The target is a DUF309 domain-containing protein from Hyphomicrobiaceae: MVSFGPEVRKSFPLPVWPHRPGENERPKEDLRSPVSSSLDLQLSSMNWASHDAYLYGFFLYRWGYYWEAHEIWEPVWMQCPPNSIERLLLQAIIQIANAALKESQHKTKAATRLQSIALELLREVIVRRNGACVSDSFLGVELEELEGQLQRVV

The starting design is a 93-residue minibinder: RRSRRDRLERILRRLARILRSMFEFLEMLAEYLDDDDDDDDDFEFVFEQLARFGEYYGRFFLRALDELERLFGGGGFDDDDDDLRRRRDARRQ

The two are predicted to dock like this:
Amino acid sequence: MVSFGPEVRKSFPLPVWPHRPGENERPKEDLRSPVSSSLDLQLSSMNWASHDAYLYGFFLYRWGYYWEAHEIWEPVWMQCPPNSIERLLLQAIIQIANAALKESQHKTKAATRLQSIALELLREVIVRRNGACVSDSFLGVELEELEGQLQRVV
Amino acid sequence: RRSRRDRLERILRRLARILRSMFEFLEMLAEYLDDDDDDDDDFEFVFEQLARFGEYYGRFFLRALDELERLFGGGGFDDDDDDLRRRRDARRQ
Repeated sequence: MVSFGPEVRKSFPLPVWPHRPGENERPKEDLRSPVSSSLDLQLSSMNWASHDAYLYGFFLYRWGYYWEAHEIWEPVWMQCPPNSIERLLLQAIIQIANAALKESQHKTKAATRLQSIALELLREVIVRRNGACVSDSFLGVELEELEGQLQRVV
Repeated sequence: RRSRRDRLERILRRLARILRSMFEFLEMLAEYLDDDDDDDDDFEFVFEQLARFGEYYGRFFLRALDELERLFGGGGFDDDDDDLRRRRDARRQ
């Protein structure tokens, strides 16, 4: 399983169990309620470290809540302008969550294909960012480390 | 202060952005289904995502409609008359 993203120091709630579509029911809790104030906030280099929905997605992902990570990152992705580097990154990490969900269902071929899609998106992020910044970190993600992890599994 | 035309253009650009995001989302769902395995877990995932997609984007769409209503003064018929009048004025250049 790919490990990536910023350390999440804030305490967030976990649903009572991770949802696995077709295998269990979703918990009744409203997943978006704890971070509702940030769902309309556009993600940026100025605010990512305090963007609760963005951080919550990484927290969920690390605890094995892959469906939930996709679900929480989707509105964050929606608020990113089309063709923005932030939108490409969100799309890539959503696909990493989708790949992890496939892997949890023992669908290794499907997981690898989704990881290949995420790798292509991440490489475009790296290309665009190198023209504007020398840091390996973007929005709290170590881009070249993540690229290396994805390259090894595809 | 922004003109009514500038505010309408902003609302229309936001609606276009919502539609583009809807297409991108559907492409992402199609990518999820594009595997060798045909099982119910994939269909359940896609069905759940489509249901939440409609709920989520429906709120954005309704919010944009509320902004349009407020832009035309909430009167409905008066707003239609103003909009029609503006179109005629634009044609008289």

The site is mostly helical. Target W67, W77 and M78 offer nonpolar surface near the acidic target E71 and E74, while target K102, K107 and R113 form a basic patch. The binder meets it with two helices and the acidic loop between them.

Every structure and effect on binding described here is computed by prediction, not measured. Each step modifies the reference, meaning the best design so far, and its changes carry forward only if it ranks better. Residues belong to the binder unless marked as the target's.

Step 1 makes E44K and F60K in helix 2, and the design ranks worse. K44 rests against target P21 and G22, as the glutamate does. K60 trades packing on target M78 for a salt bridge to target D40, while D35 loses its bridge to target K102. Uncovering the methionine may cost more than the new charge pair returns.

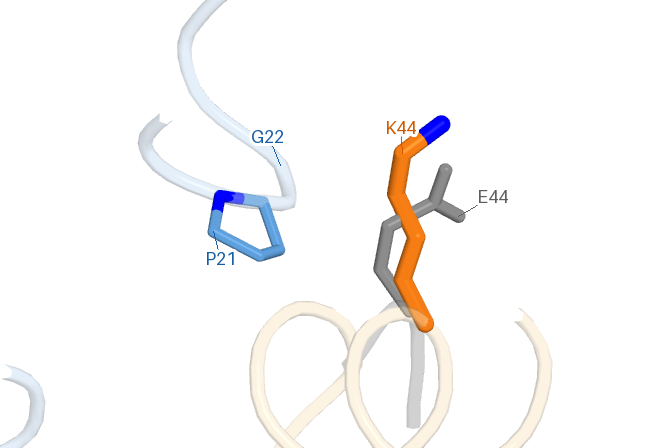
E44K beside target P21 and G22, with the old side chain gray, the new one orange and target residues blue. In every panel, a dashed line is a polar contact in that particular model; a bond that most other predictions lack is treated as absent in the text.

Step 2 combines Y32V in helix 1 with D35L in the loop and ranks far worse. In the reference, Y32 lies against target N98, K102 and L114, and D35 pairs with target K102. The variant cannot be placed reliably, so its contacts are unknown. Losing the large ring, the charge or both could be responsible.

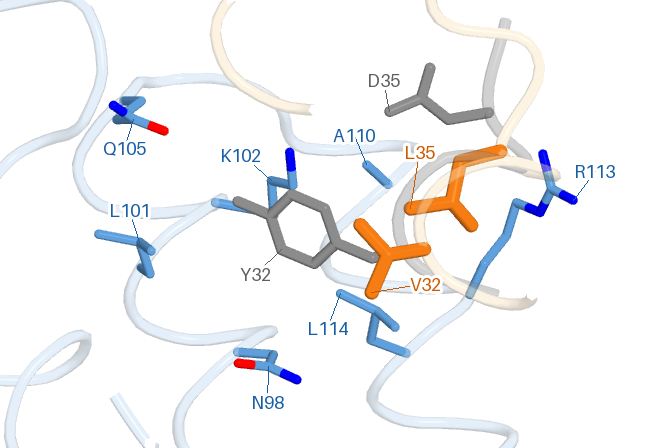
Y32V and D35L with target N98, K102, A110 and L114.

In step 3, D34Y in helix 1 and E44V in helix 2 leave the ranking about the same. Y34 leans on target R113 in place of a backbone hydrogen bond, and V44 still meets target P21 and G22. That contact seems not to need an acid.

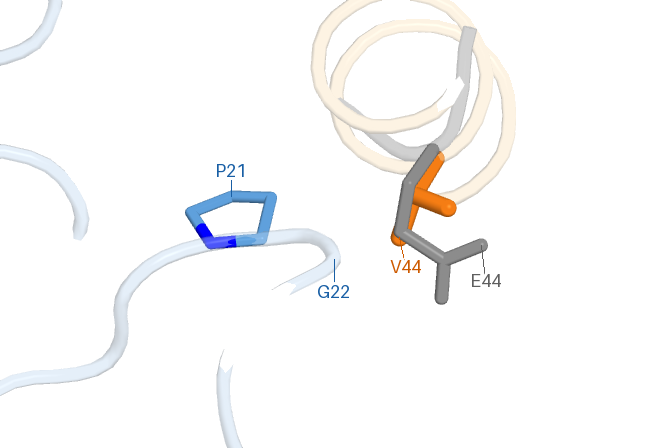
E44V next to target P21 and G22.

With E31Q in helix 1 and Y56R in helix 2, step 4 ranks better and becomes the reference. Q31 keeps the glutamate's hydrogen bonds to target Q95 and R113 and its contact with target I117. R56 gives up packing on target P75 and M78 and approaches the like charge of target R32, while Y57 gains a hydrogen bond to target E74. That bond may help, but the changed residues' own contacts do not explain the gain.

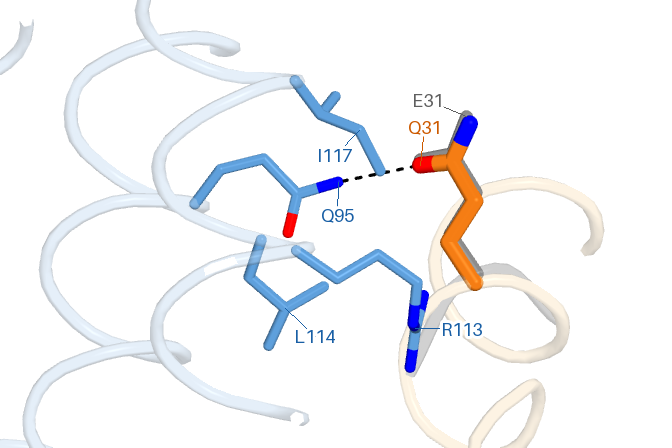
E31Q among target Q95, R113 and I117.

Step 5 introduces S21Y in helix 1 and D36R in the loop; the result ranks far worse. The small S21 touches target M78 and hydrogen-bonds to target R87, and D36 pairs with target K109. No dependable placement emerges for the variant. Tyrosine may crowd the serine's space, and arginine may be repelled by the lysine.

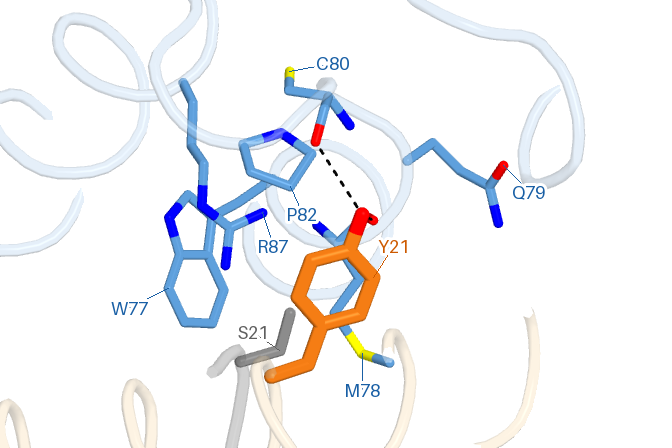
S21Y with target W77, M78 and R87.

R17E in helix 1 and D39E in the loop make up step 6, which ranks about level with the reference. E17 still touches target P82 but drops the arginine's hydrogen bonds to the backbone of target Q79 and C80. E39 loses the salt bridge to target K107. Relief of repulsion between R17 and target R87 may offset these losses.

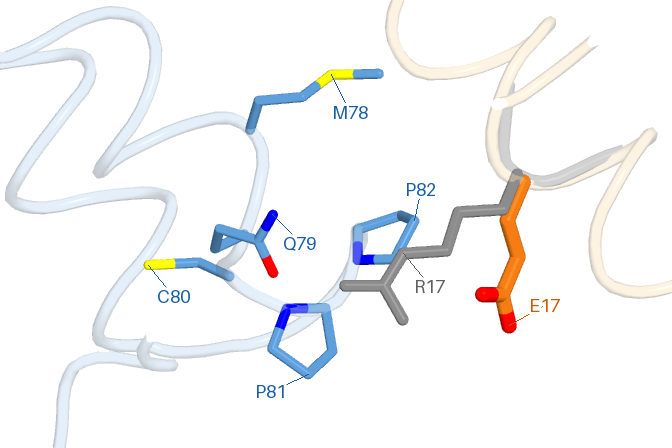
R17E alongside target Q79, C80 and P82.

Step 7, with D36W in the loop and F45Y in helix 2, ranks worse. W36 only grazes target K109, where aspartate forms a salt bridge. Y45 stays against target P21, W67 and L101 and adds hydrogen bonds to target H70 and N98. The lost charge pair or the cost of burying a hydroxyl could outweigh those bonds.

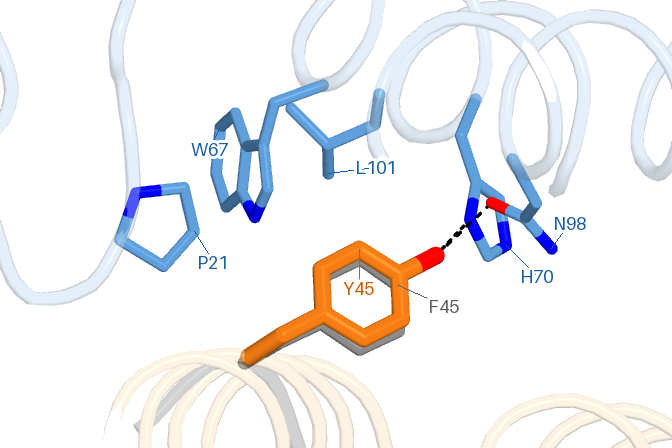
F45Y among target P21, W67, H70, N98 and L101.

Step 8 puts R52I and R56N into helix 2, and the ranking hardly moves. I52 packs against target W67 and E71, giving up the salt bridge to the latter, and N56 makes little contact. Both changes remove positive charge near target R32, which may compensate.

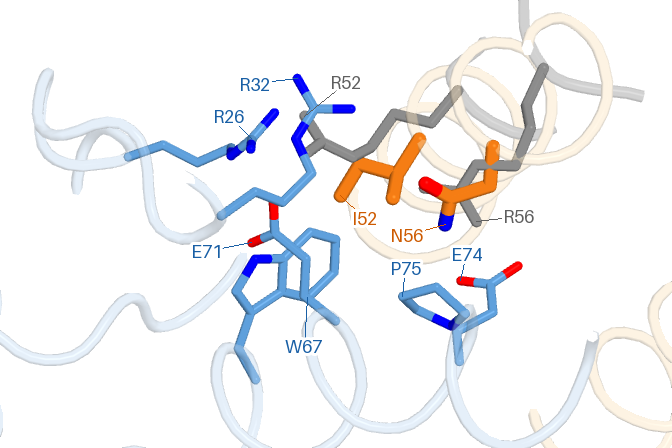
R52I and R56N with target R26, R32, W67 and E71.

Step 9 pairs E48R with R56Y, also in helix 2, and ranks far worse. E48 hydrogen-bonds to target H19 and W67, whereas R48 loses those bonds and sits near the positive target R26. The restored Y56 only brushes target M78 and Q79, and R17 loses its bonds to the target backbone. The charge reversal is a plausible cause, though part of step 4 is also undone.

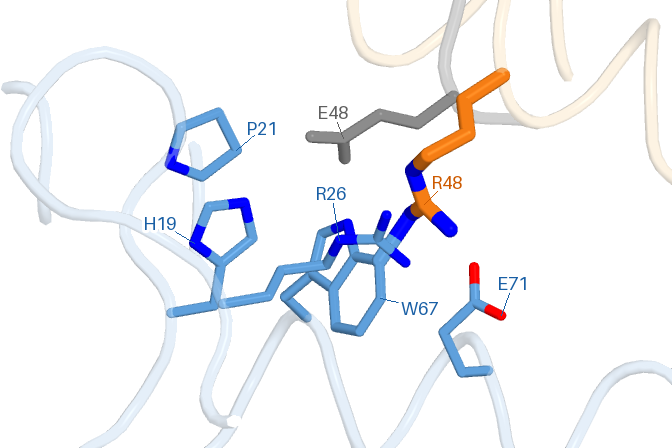
E48R near target H19, R26 and W67.

For step 10, D37L in the loop and Y57F in helix 2 leave the rank essentially unchanged. Position 37 hardly engages the target in either form. F57 keeps the packing on target M78 without the hydrogen bond to target E74, which suggests that bond is dispensable.

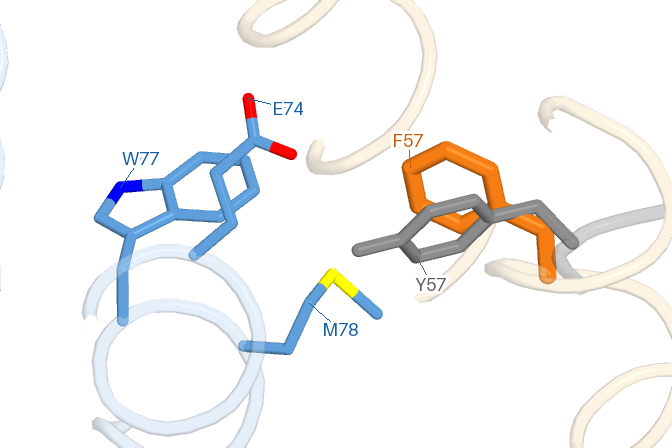
Y57F beside target E74, W77 and M78.

Step 11 makes L33E in helix 1 and D35L in the loop, and this design ranks far worse. Position 33 has no lasting target contact before or after. L35 loses the aspartate's salt bridges to target K102 and R113, and the backbone hydrogen bonds of Y32 and D34 go too. D35L is shared with step 2, which casts suspicion on it, although E33 could also disturb the binder's fold.

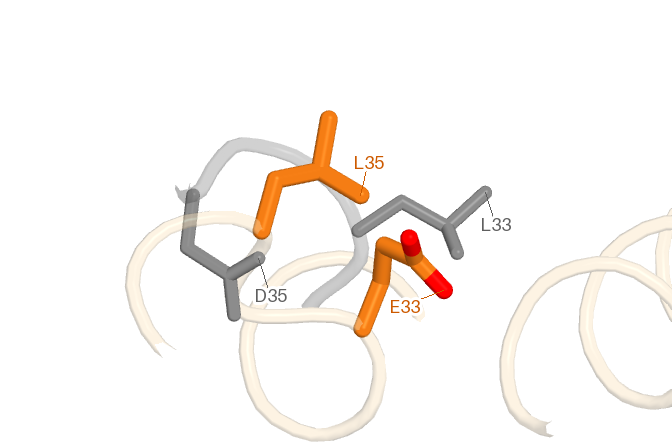
D35L and L33E, with the old binder laid onto the new pose.

Step 12 shortens helix 2 side chains through D41A and Q49S. It ranks better, and both changes enter the reference. A41 sheds a repulsion from target E23 along with a salt bridge to target K107. S49 only skims target H70, against which glutamine packs, and R52 switches its bridge from target E71 to target E74. Less repulsion and bulk may let the helix settle more comfortably.

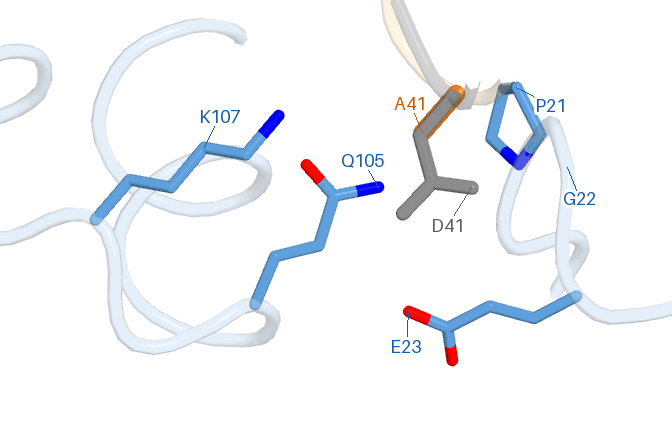
D41A with target E23, Q105 and K107.

M22F and F25Y, both in helix 1, form step 13, which ranks better and takes over as the reference. Y25 keeps the ring's contact with target E74, adds a hydrogen bond to that carboxylate and packs against target W77. Neither M22 nor F22 holds a target contact. The tyrosine offers the more direct explanation, but F22 could contribute through the binder's own packing.

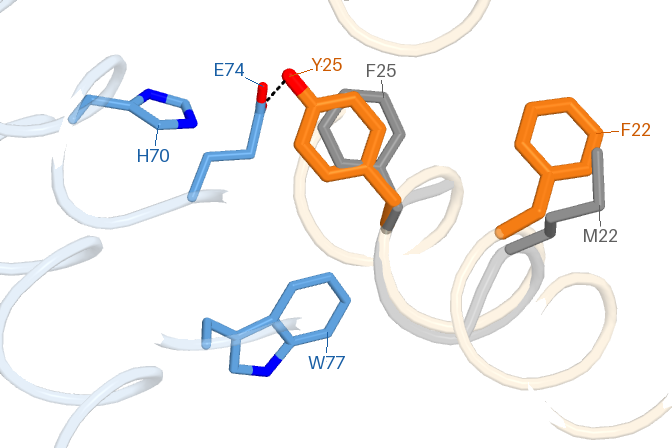
F25Y and M22F with target H70, E74 and W77.

Step 14 tries S21R in helix 1 with E48L in helix 2 and ranks worse. R21 reaches the backbone of target M78 but replaces serine's hydrogen bond to target R87 with a like-charge encounter. L48 touches target H19 without hydrogen-bonding to it. Either lost bond could matter, consistent with steps 5 and 9.

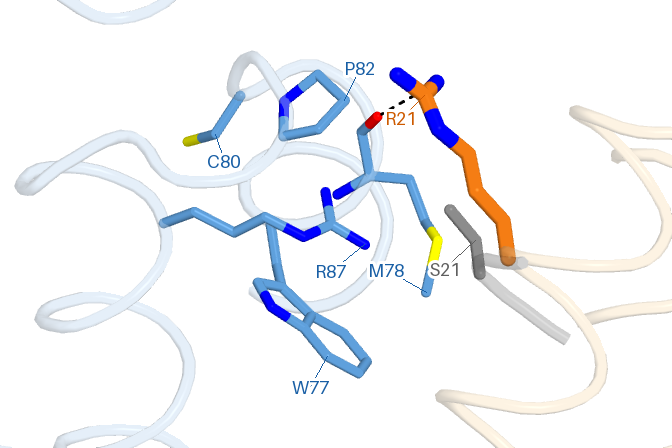
S21R near target W77, M78 and R87.

Step 15 brings E24S in helix 1 and F53W in helix 2, and the pair ranks worse. S24 still meets target W77 but cannot form the glutamate's salt bridge to target R87. W53 scarcely reaches target M78, where phenylalanine packs, so the larger ring may fit less well.

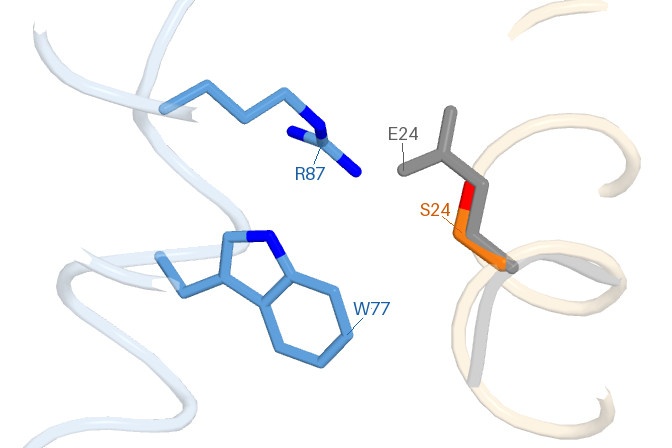
E24S beside target W77 and R87.

The best design is that of step 13, which carries M22F, F25Y, E31Q, D41A, Q49S and Y56R. It ranks far better than the start and has a confidently predicted interface: RRSRRDRLERILRRLARILRSFFEYLEMLAQYLDDDDDDDADFEFVFESLARFGERYGRFFLRALDELERLFGGGGFDDDDDDLRRRRDARRQ

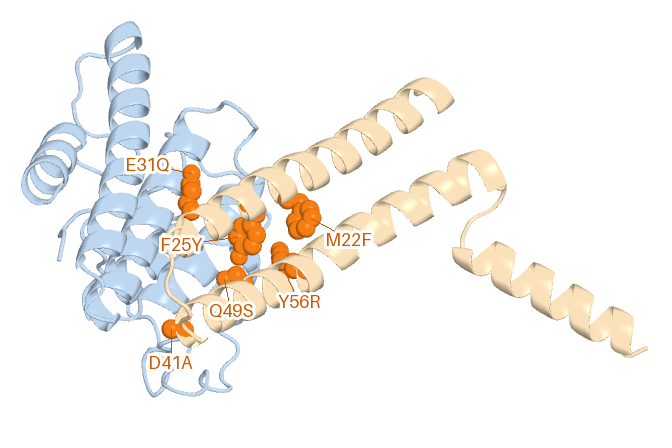
The final complex, with the target pale blue, the binder pale orange and side chains that differ from the start as orange spheres.

Because the changes come in pairs, preferences at single positions remain inferences. On helix 1, the predictions favor a small polar residue at 21 and an acid at 24 facing target R87, a tyrosine at 25 for target E74 and W77, and a large aromatic at 32. They also favor acids facing the basic patch, notably D35, although in the final model the salt bridges there come from D34, D39 and D42.

On helix 2, they favor phenylalanine at 45 against target W67 and L101, glutamate at 48 for target H19, rings at 53 and 57 over target M78, and small side chains at 41 and 49. They disfavor bulk or positive charge at 21, arginine or leucine at 48, and replacing the loop acids at 35 and 36 with hydrophobic or basic residues.